Designing a minibinder for human NEURL4

This site on Neuralized-like protein 4 (NEURL4) poses a mixed chemical problem. Aromatic rings lie among positive charges and exposed loop backbone, so a binder must cover greasy surface without leaving polar groups buried and unpaired.

Target sequence: TLEFLENHGKNILLSNGNRTATRVASYNQGIVVINQPLVPQLLVQVRIDFLNRQWTSSLVLGVITCAPERLNFPASACALKRAAWLLRGRGVFHNGLKICEKFGPNLDTCPEGTILGLRLDSSGGLHLHVNGVDQGVAVPDVPQPCHALVDLYGQCEQVTIVNP

Starting binder, 82 residues: SPEEIVEEVKKLILEALELAMKGDKTKAVELLQKALDLVNKLGDTELQKAVDDALKAIDNGDPWLAELILLEALELAEEKSE

Here is the predicted structure of the unmutated complex.
Amino acid sequence: TLEFLENHGKNILLSNGNRTATRVASYNQGIVVINQPLVPQLLVQVRIDFLNRQWTSSLVLGVITCAPERLNFPASACALKRAAWLLRGRGVFHNGLKICEKFGPNLDTCPEGTILGLRLDSSGGLHLHVNGVDQGVAVPDVPQPCHALVDLYGQCEQVTIVNP
Amino acid sequence: SPEEIVEEVKKLILEALELAMKGDKTKAVELLQKALDLVNKLGDTELQKAVDDALKAIDNGDPWLAELILLEALELAEEKSE
Repeated sequence: TLEFLENHGKNILLSNGNRTATRVASYNQGIVVINQPLVPQLLVQVRIDFLNRQWTSSLVLGVITCAPERLNFPASACALKRAAWLLRGRGVFHNGLKICEKFGPNLDTCPEGTILGLRLDSSGGLHLHVNGVDQGVAVPDVPQPCHALVDLYGQCEQVTIVNP
Repeated sequence: SPEEIVEEVKKLILEALELAMKGDKTKAVELLQKALDLVNKLGDTELQKAVDDALKAIDNGDPWLAELILLEALELAEEKSE
């Protein structure tokens, strides 16, 4: 069963059998990781449950390639450097650099109820799904093993893992 | 002391980032300018550049980039003060 790992950002409270993550303070310290590595047959989906519009940016999605169970998470996913490929706004980021200016929809504008999905294709490409629709390949060759990551950043205060 | 200055710079930076994330660009810039004045006393050119670059990111409406720049720079500055 897909769950968020018990190892997570300091401002996260897990509930609903570790399928729901809530950021309970501030705007950061909200990194959560899915407990199983991505494989081509696995679509990981989360629903945005609650947004607090007092903040200016919203969630970050991506993958992490180092072992997540005992990692000391930084305050924000942006600090994961070489260990992560991140989707933020319309951009794709790796190692602190924007490697794609415009991919998919703007994550900062996704409303409550949006379902966001991540999967690997057979070639190791990372795909974003939005409300069931494949947006294409965000990152063409992700190192494996990797785990799906959500940073409950800024506006995004709660997400829940949902079945496809 | 240099250690006290680094701690004050850290407090100013973290407060500025929170204000920027709340959309209070003016107050965030004010605090980062105060931090820059203190960093100038340290003579830490890497931290000076980081604060300058973060100020530009905030002016451009990108507090996420400002956070990336400043958190990395603070980590390095704390390592130097050991």

All structures and binding outcomes here are computed predictions, with no affinity measurements behind them. Each step modifies the template, meaning the best design so far. Residues belong to the binder unless identified as the target's.

1. Leu14, in helix 1, makes no steady target contact. Is the Leu14Glu variant predicted to hold on as well as before? Yes, about as well. Glu14 also stays clear of the target. Elsewhere, Leu71 settles against target Ala75, while Asp62 loses its salt bridge to target Arg88. The template is unchanged.

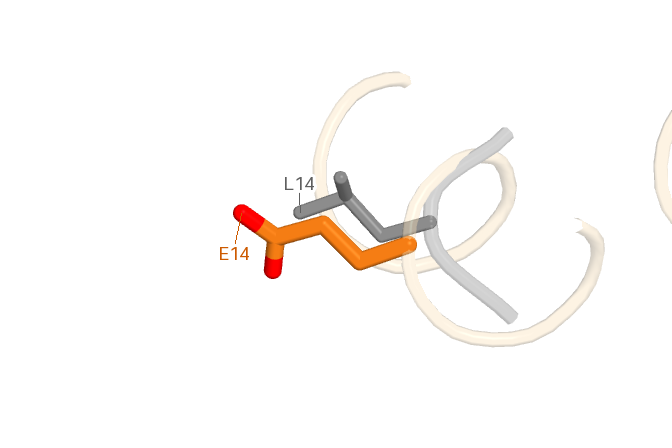
Leu14Glu, with the old side chain gray and the new one orange; target residues, blue in close-ups, are too distant to appear. Each close-up shows one of several predicted models, with close polar atoms joined by dashes; the text counts only contacts that most of the models share.

2. Loop residue Gly23 grazes target Thr56. Glu67, in helix 4, rests against target Tyr27 and Tyr153 and hydrogen-bonds to target Asn28, Ser76 and Tyr153. Would Gly23Asp with Glu67His be a gain or a loss for binding? A large predicted loss, so the template stays. The binder has no reliable placement. Broken glutamate hydrogen bonds or the loss of a flexible glycine could be responsible.

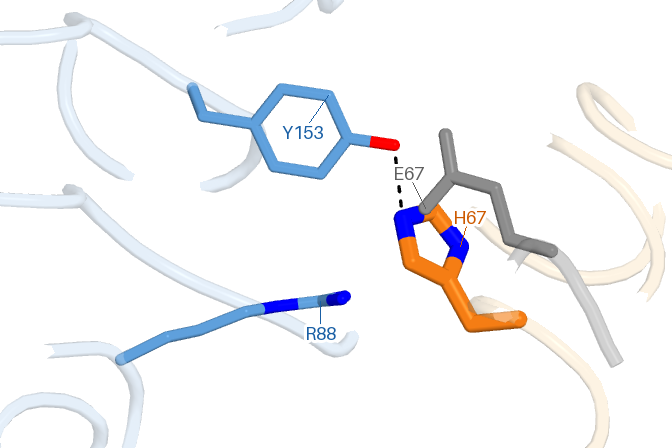
Glu67His near target Arg88 and Tyr153, with the old binder overlaid on the new pose.

3. Glu18, in helix 1, lies against target Tyr27 and Trp55, and Leu71, in helix 4, brushes target Ala75. Is predicted binding preserved, improved or reduced following Glu18Leu and Leu71Asp? Greatly improved, and this becomes the template. Leu18 covers the same rings, while Asp71 meets target Ala79 and forms a salt bridge with target Lys81. Met21 and Pro63 gain contact with target Thr56, and Leu68 with target Phe93, though Glu67 loses its bond to target Asn28. Charge pairing and hydrophobic packing may both contribute.

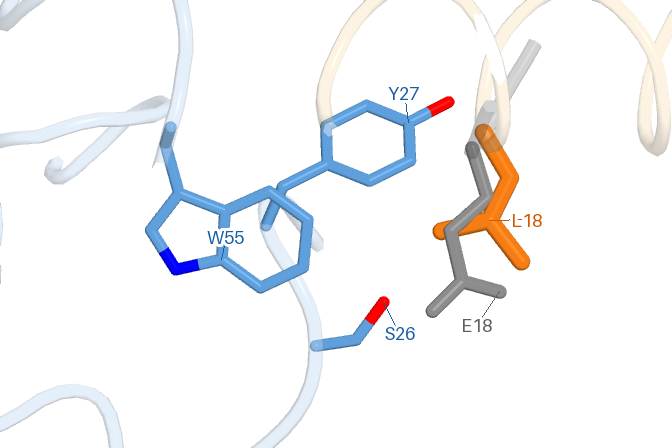
Glu18Leu beside target Ser26, Tyr27 and Trp55.

4. Leu18 covers target Tyr27 and Trp55, while Leu14 and helix 2's Lys25 have no steady target partners. With Leu14Glu, Leu18Glu and Lys25Leu, does the binder hold on as well? No, it is predicted to hold far less well, and the template stays. No dependable bound arrangement emerges, so contacts cannot explain the loss or assign it to one substitution.

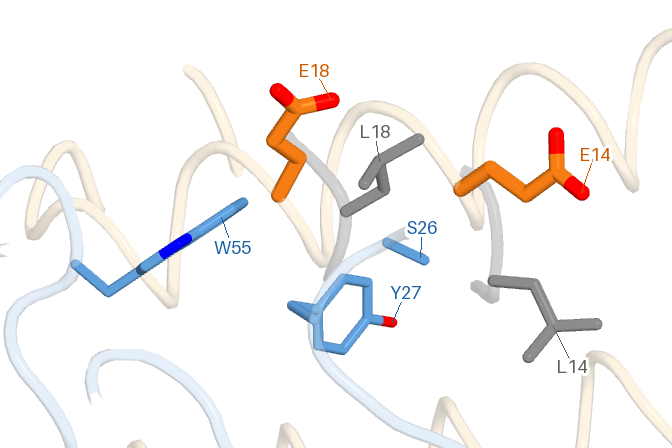
Leu18Glu and Leu14Glu, with target Ser26, Tyr27 and Trp55.

5. Leu17 skims target Tyr27, Leu18 covers target Tyr27 and Trp55, and helix 4's Glu72 pairs with target Lys81. Would Leu17Ile, Leu18Glu and Glu72Leu be a predicted gain or loss? Neither, and the template stands. Ile17 makes only glancing contact, Glu18 touches target Tyr27 but not Trp55, and Leu72 lies against target Lys81 and Gly96. Glu75 takes over the salt bridge, possibly compensating. In this combination, leucine at 18 is dispensable.

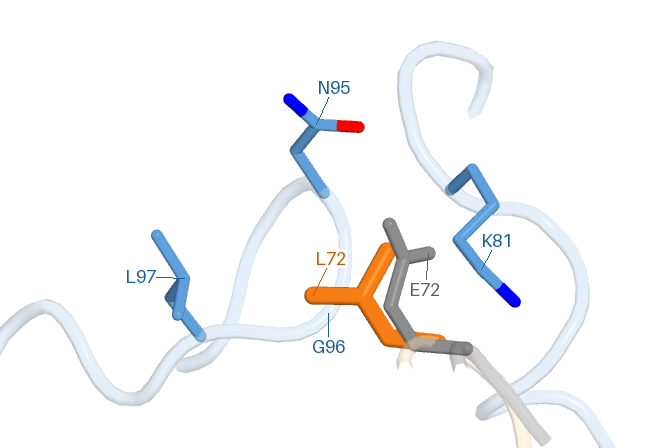
Glu72Leu beside target Lys81, Asn95, Gly96 and Leu97.

6. Met21, in helix 1, nestles among target Tyr27, Trp55, Thr56 and Tyr153, its backbone hydrogen-bonded to that threonine. Leu18 shares the first two rings, and Leu14 is off the interface. Do Leu14Glu, Leu18Glu and Met21Glu preserve, improve or reduce predicted binding? They reduce it sharply, and none is kept. Glu21 retains the backbone bonds and adds hydrogen bonds to target Thr56, Ser57 and Tyr153, but Pro63 leaves target Thr56 and Leu68 leaves target Phe93. Burying a charge among rings may cost more than the new bonds repay, although Met21Glu is not tested alone.

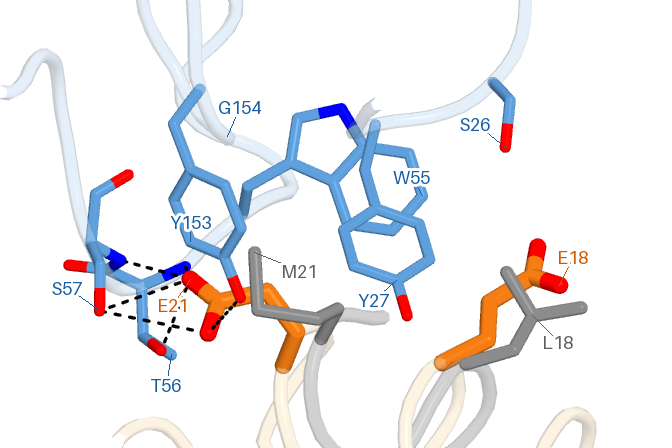
Met21Glu and Leu18Glu among target Tyr27, Trp55, Thr56, Ser57 and Tyr153.

7. Leu68, in helix 4, touches target Cys78, Phe93 and Gly96. Leu18 covers target Tyr27 and Trp55, and Leu14 has no steady target partner. Is a variant with Leu14Glu, Leu18Trp and Leu68Phe expected to hold on as well? Yes, about as well, and the template remains. Trp18 additionally reaches target Ser26, and Phe68 reaches target Leu97. Both positions seem to accommodate large rings without clear benefit.

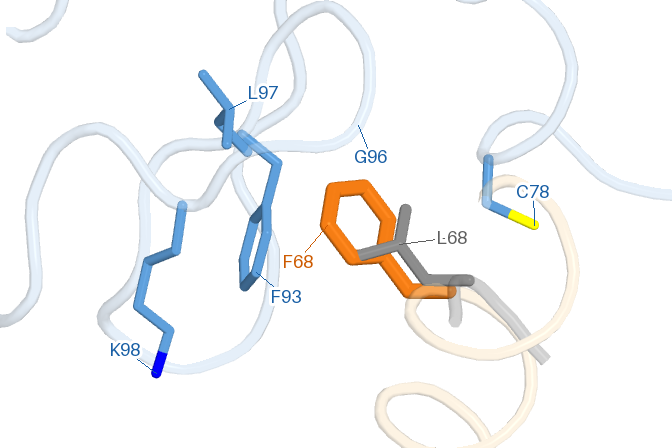
Leu68Phe beside target Cys78, Phe93, Gly96, Leu97 and Lys98.

8. Leu18 lies on target Tyr27 and Trp55, whereas Leu14, helix 3's Leu47 and Lys56, and helix 4's Leu65 lack steady target contacts. Would Leu14Glu, Leu18Tyr, Leu47Phe, Lys56Arg and Leu65Tyr be a gain or a loss? A slight predicted gain, and all five enter the template. Tyr18 keeps both ring contacts, Tyr65 reaches target Phe93, and Trp64 adds target Leu86. The other new residues stay off the interface. Extra aromatic packing is a plausible reason, but no substitution earns individual credit.

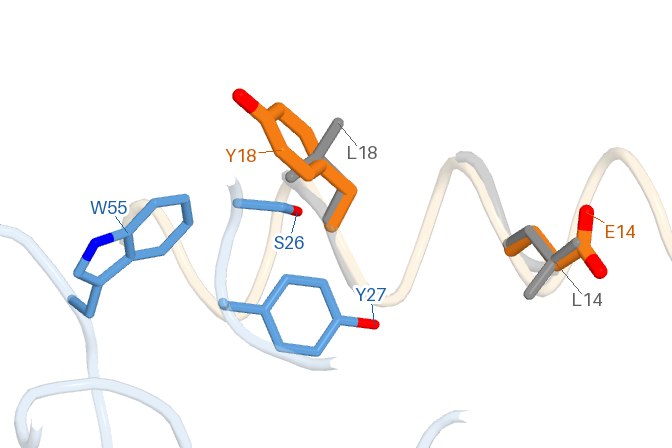
Leu18Tyr and Leu14Glu, with target Ser26, Tyr27 and Trp55.

9. Glu72 forms a salt bridge with target Lys81, while Val9 in helix 1 and Arg56 and Asn60 in helix 3 make no lasting target contact. Is modelled binding preserved, improved or reduced following Val9Ile, Arg56Lys, Asn60Lys and Glu72Trp? Preserved, leaving the template as it is. Of the new residues only Trp72 engages, leaning on target Lys81 and hydrogen-bonding to the backbone of target Gly96. This may offset losing the salt bridge and Trp64's contact with target Leu86.

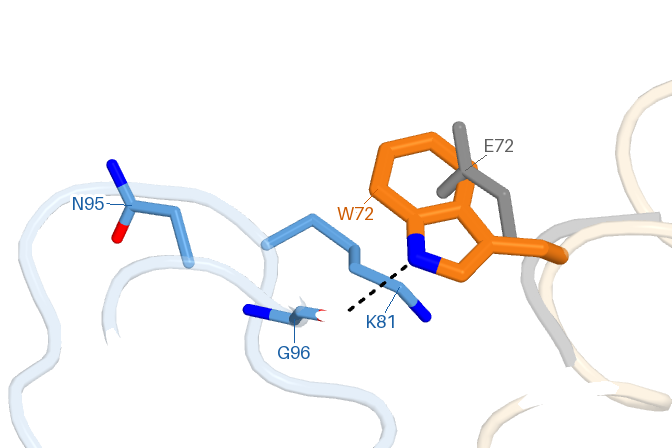
Glu72Trp beside target Lys81, Asn95 and Gly96.

10. Leu17 grazes target Tyr27, Tyr18 covers target Tyr27 and Trp55, and Arg56 is off the interface. With Leu17Ile, Tyr18Glu and Arg56Lys, is the binder predicted to hold on as well? Yes, about equally, and the template stays. Glu18 gives up target Trp55, but both it and Ile17 rest on target Tyr27. Tyr65 reaches target Lys98, and Glu75 pairs with target Lys81. These additions may make up for the missing ring.

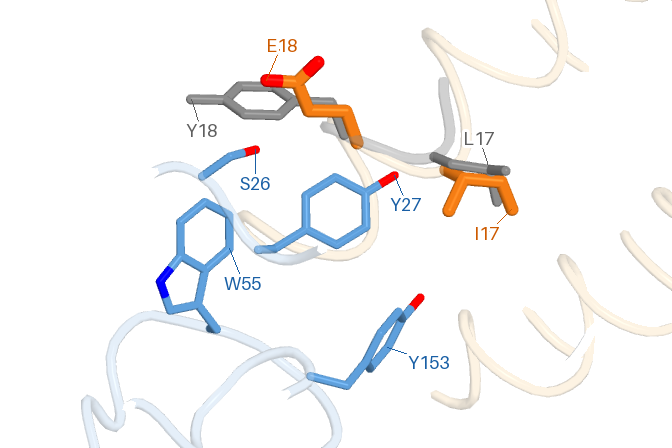
Tyr18Glu and Leu17Ile near target Ser26, Tyr27, Trp55 and Tyr153.

11. Val9 has no steady target contact, Leu17 skims target Tyr27, and Glu72 pairs with target Lys81. Would Val9Ile, Leu17Ile and Glu72Trp be a gain or a loss for computed binding? Neither, so none carries forward. Ile17 sits against target Tyr27, Trp72 again meets target Lys81 and bonds to the backbone of target Gly96, and Trp64 leaves target Leu86. The exchange appears roughly even.

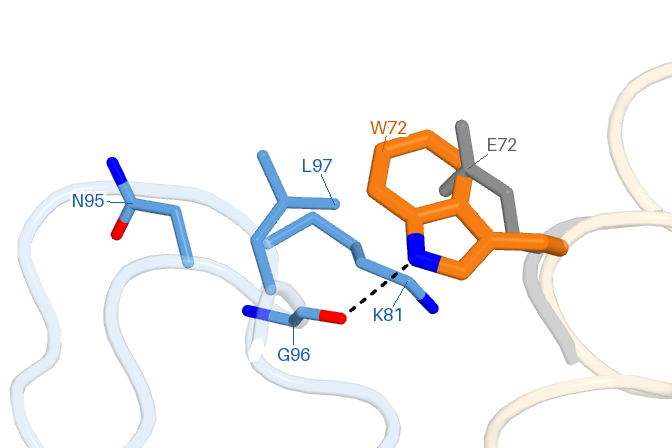
Glu72Trp with target Lys81, Asn95, Gly96 and Leu97.

12. Leu68 fits against target Cys78, Phe93 and Gly96. Is predicted binding preserved, improved or reduced following Leu68Ser? Reduced, and the template keeps leucine. Ser68 still touches target Cys78 and hydrogen-bonds to its backbone and to target Lys81, but no longer reaches target Phe93 or Gly96. Asp71 loses its salt bridge, and Trp64 and Tyr65 lose packing contacts. This lone substitution suggests that a small polar group cannot replace hydrophobic bulk here.

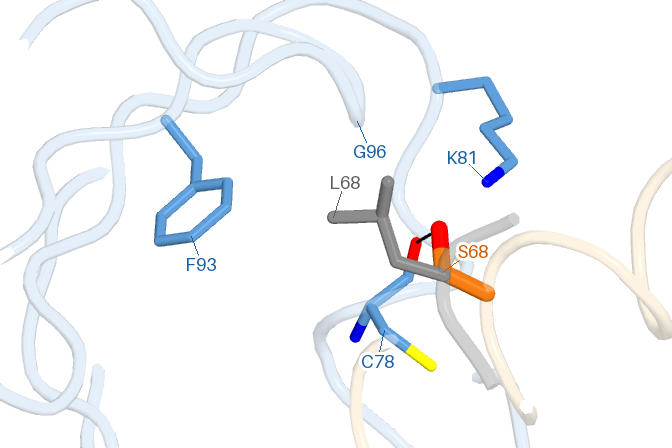
Leu68Ser among target Cys78, Lys81, Phe93 and Gly96.

13. Glu72 pairs with target Lys81, while Val6 in helix 1 and Leu76 in helix 4 are off the interface. Does a variant with Val6Ile, Glu72Trp and Leu76Phe hold on as well? Yes, and slightly better in the prediction, so it becomes the template. Trp72 lies against target Lys81 and Gly96, bonding to the latter's backbone. Glu75 pairs with that lysine, and Trp64 leaves target Leu86. Ile6 and Phe76 make no steady target contact. Since earlier Trp72 variants show no gain, the replacement salt bridge or changes within the binder may matter.

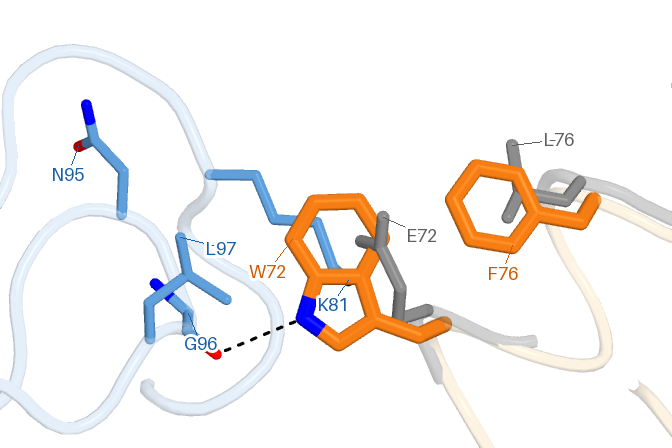
Glu72Trp and Leu76Phe, with target Lys81, Asn95, Gly96 and Leu97.

14. Met21 sits among target Tyr27, Trp55, Thr56 and Tyr153. Would Met21Ile be a predicted gain or loss? Neither one, and methionine stays. Ile21 keeps the ring contacts and the backbone hydrogen bonds to target Thr56, though neither it nor Pro63 now packs against that threonine. Another hydrophobic side chain of similar size apparently serves about as well.

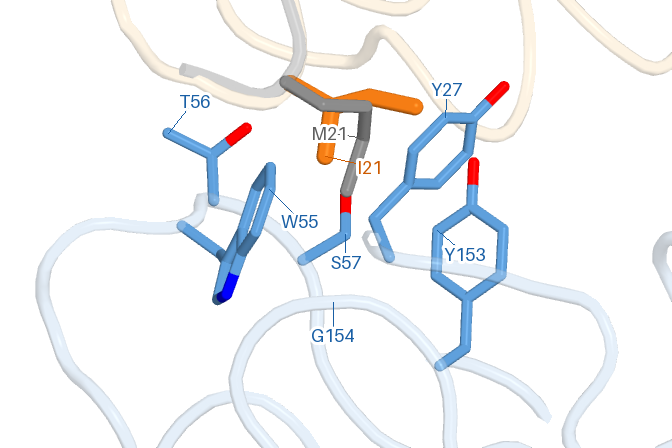
Met21Ile among target Tyr27, Trp55, Thr56, Ser57 and Tyr153.

The best design comes from step 13 and is predicted to bind far better than the start, with a confidently modelled interface. It carries Val6Ile, Leu14Glu, Glu18Tyr, Leu47Phe, Lys56Arg, Leu65Tyr, Leu71Asp, Glu72Trp and Leu76Phe.

Final sequence: SPEEIIEEVKKLIEEALYLAMKGDKTKAVELLQKALDLVNKLGDTEFQKAVDDALRAIDNGDPWYAELILDWALEFAEEKSE

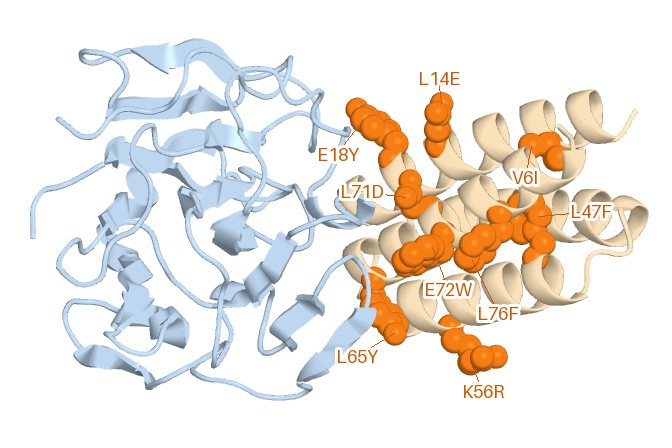
The final complex, with the target pale blue, the binder pale orange and side chains that differ from the start as orange spheres.

The predictions favor an interface carried by helices 1 and 4. On helix 1, position 21 suits methionine or isoleucine among target Tyr27, Trp55 and Tyr153, with its backbone bonded to target Thr56. Position 18 is more permissive, accepting leucine, aromatic rings and, in some combinations, glutamate.

On helix 4, they favor leucine or phenylalanine at 68 against target Cys78 and Phe93, and acidic partners for target Lys81. Asp71 is part of the largest gain, and position 72 tolerates leucine or tryptophan, with Glu75 sometimes taking over its salt bridge. Tyr65 adds aromatic contact, and Glu67 supplies hydrogen bonds to target Ser76 and Tyr153. Trp64 packs broadly and nearby Asp62 pairs with target Arg88, though neither is tested by substitution.

The predictions argue against serine at 68 and, less certainly because other substitutions accompany them, against Glu21, Asp23, Leu25 and His67. At this site, added hydrogen bonds appear to be a poor trade for well-placed hydrophobic side chains.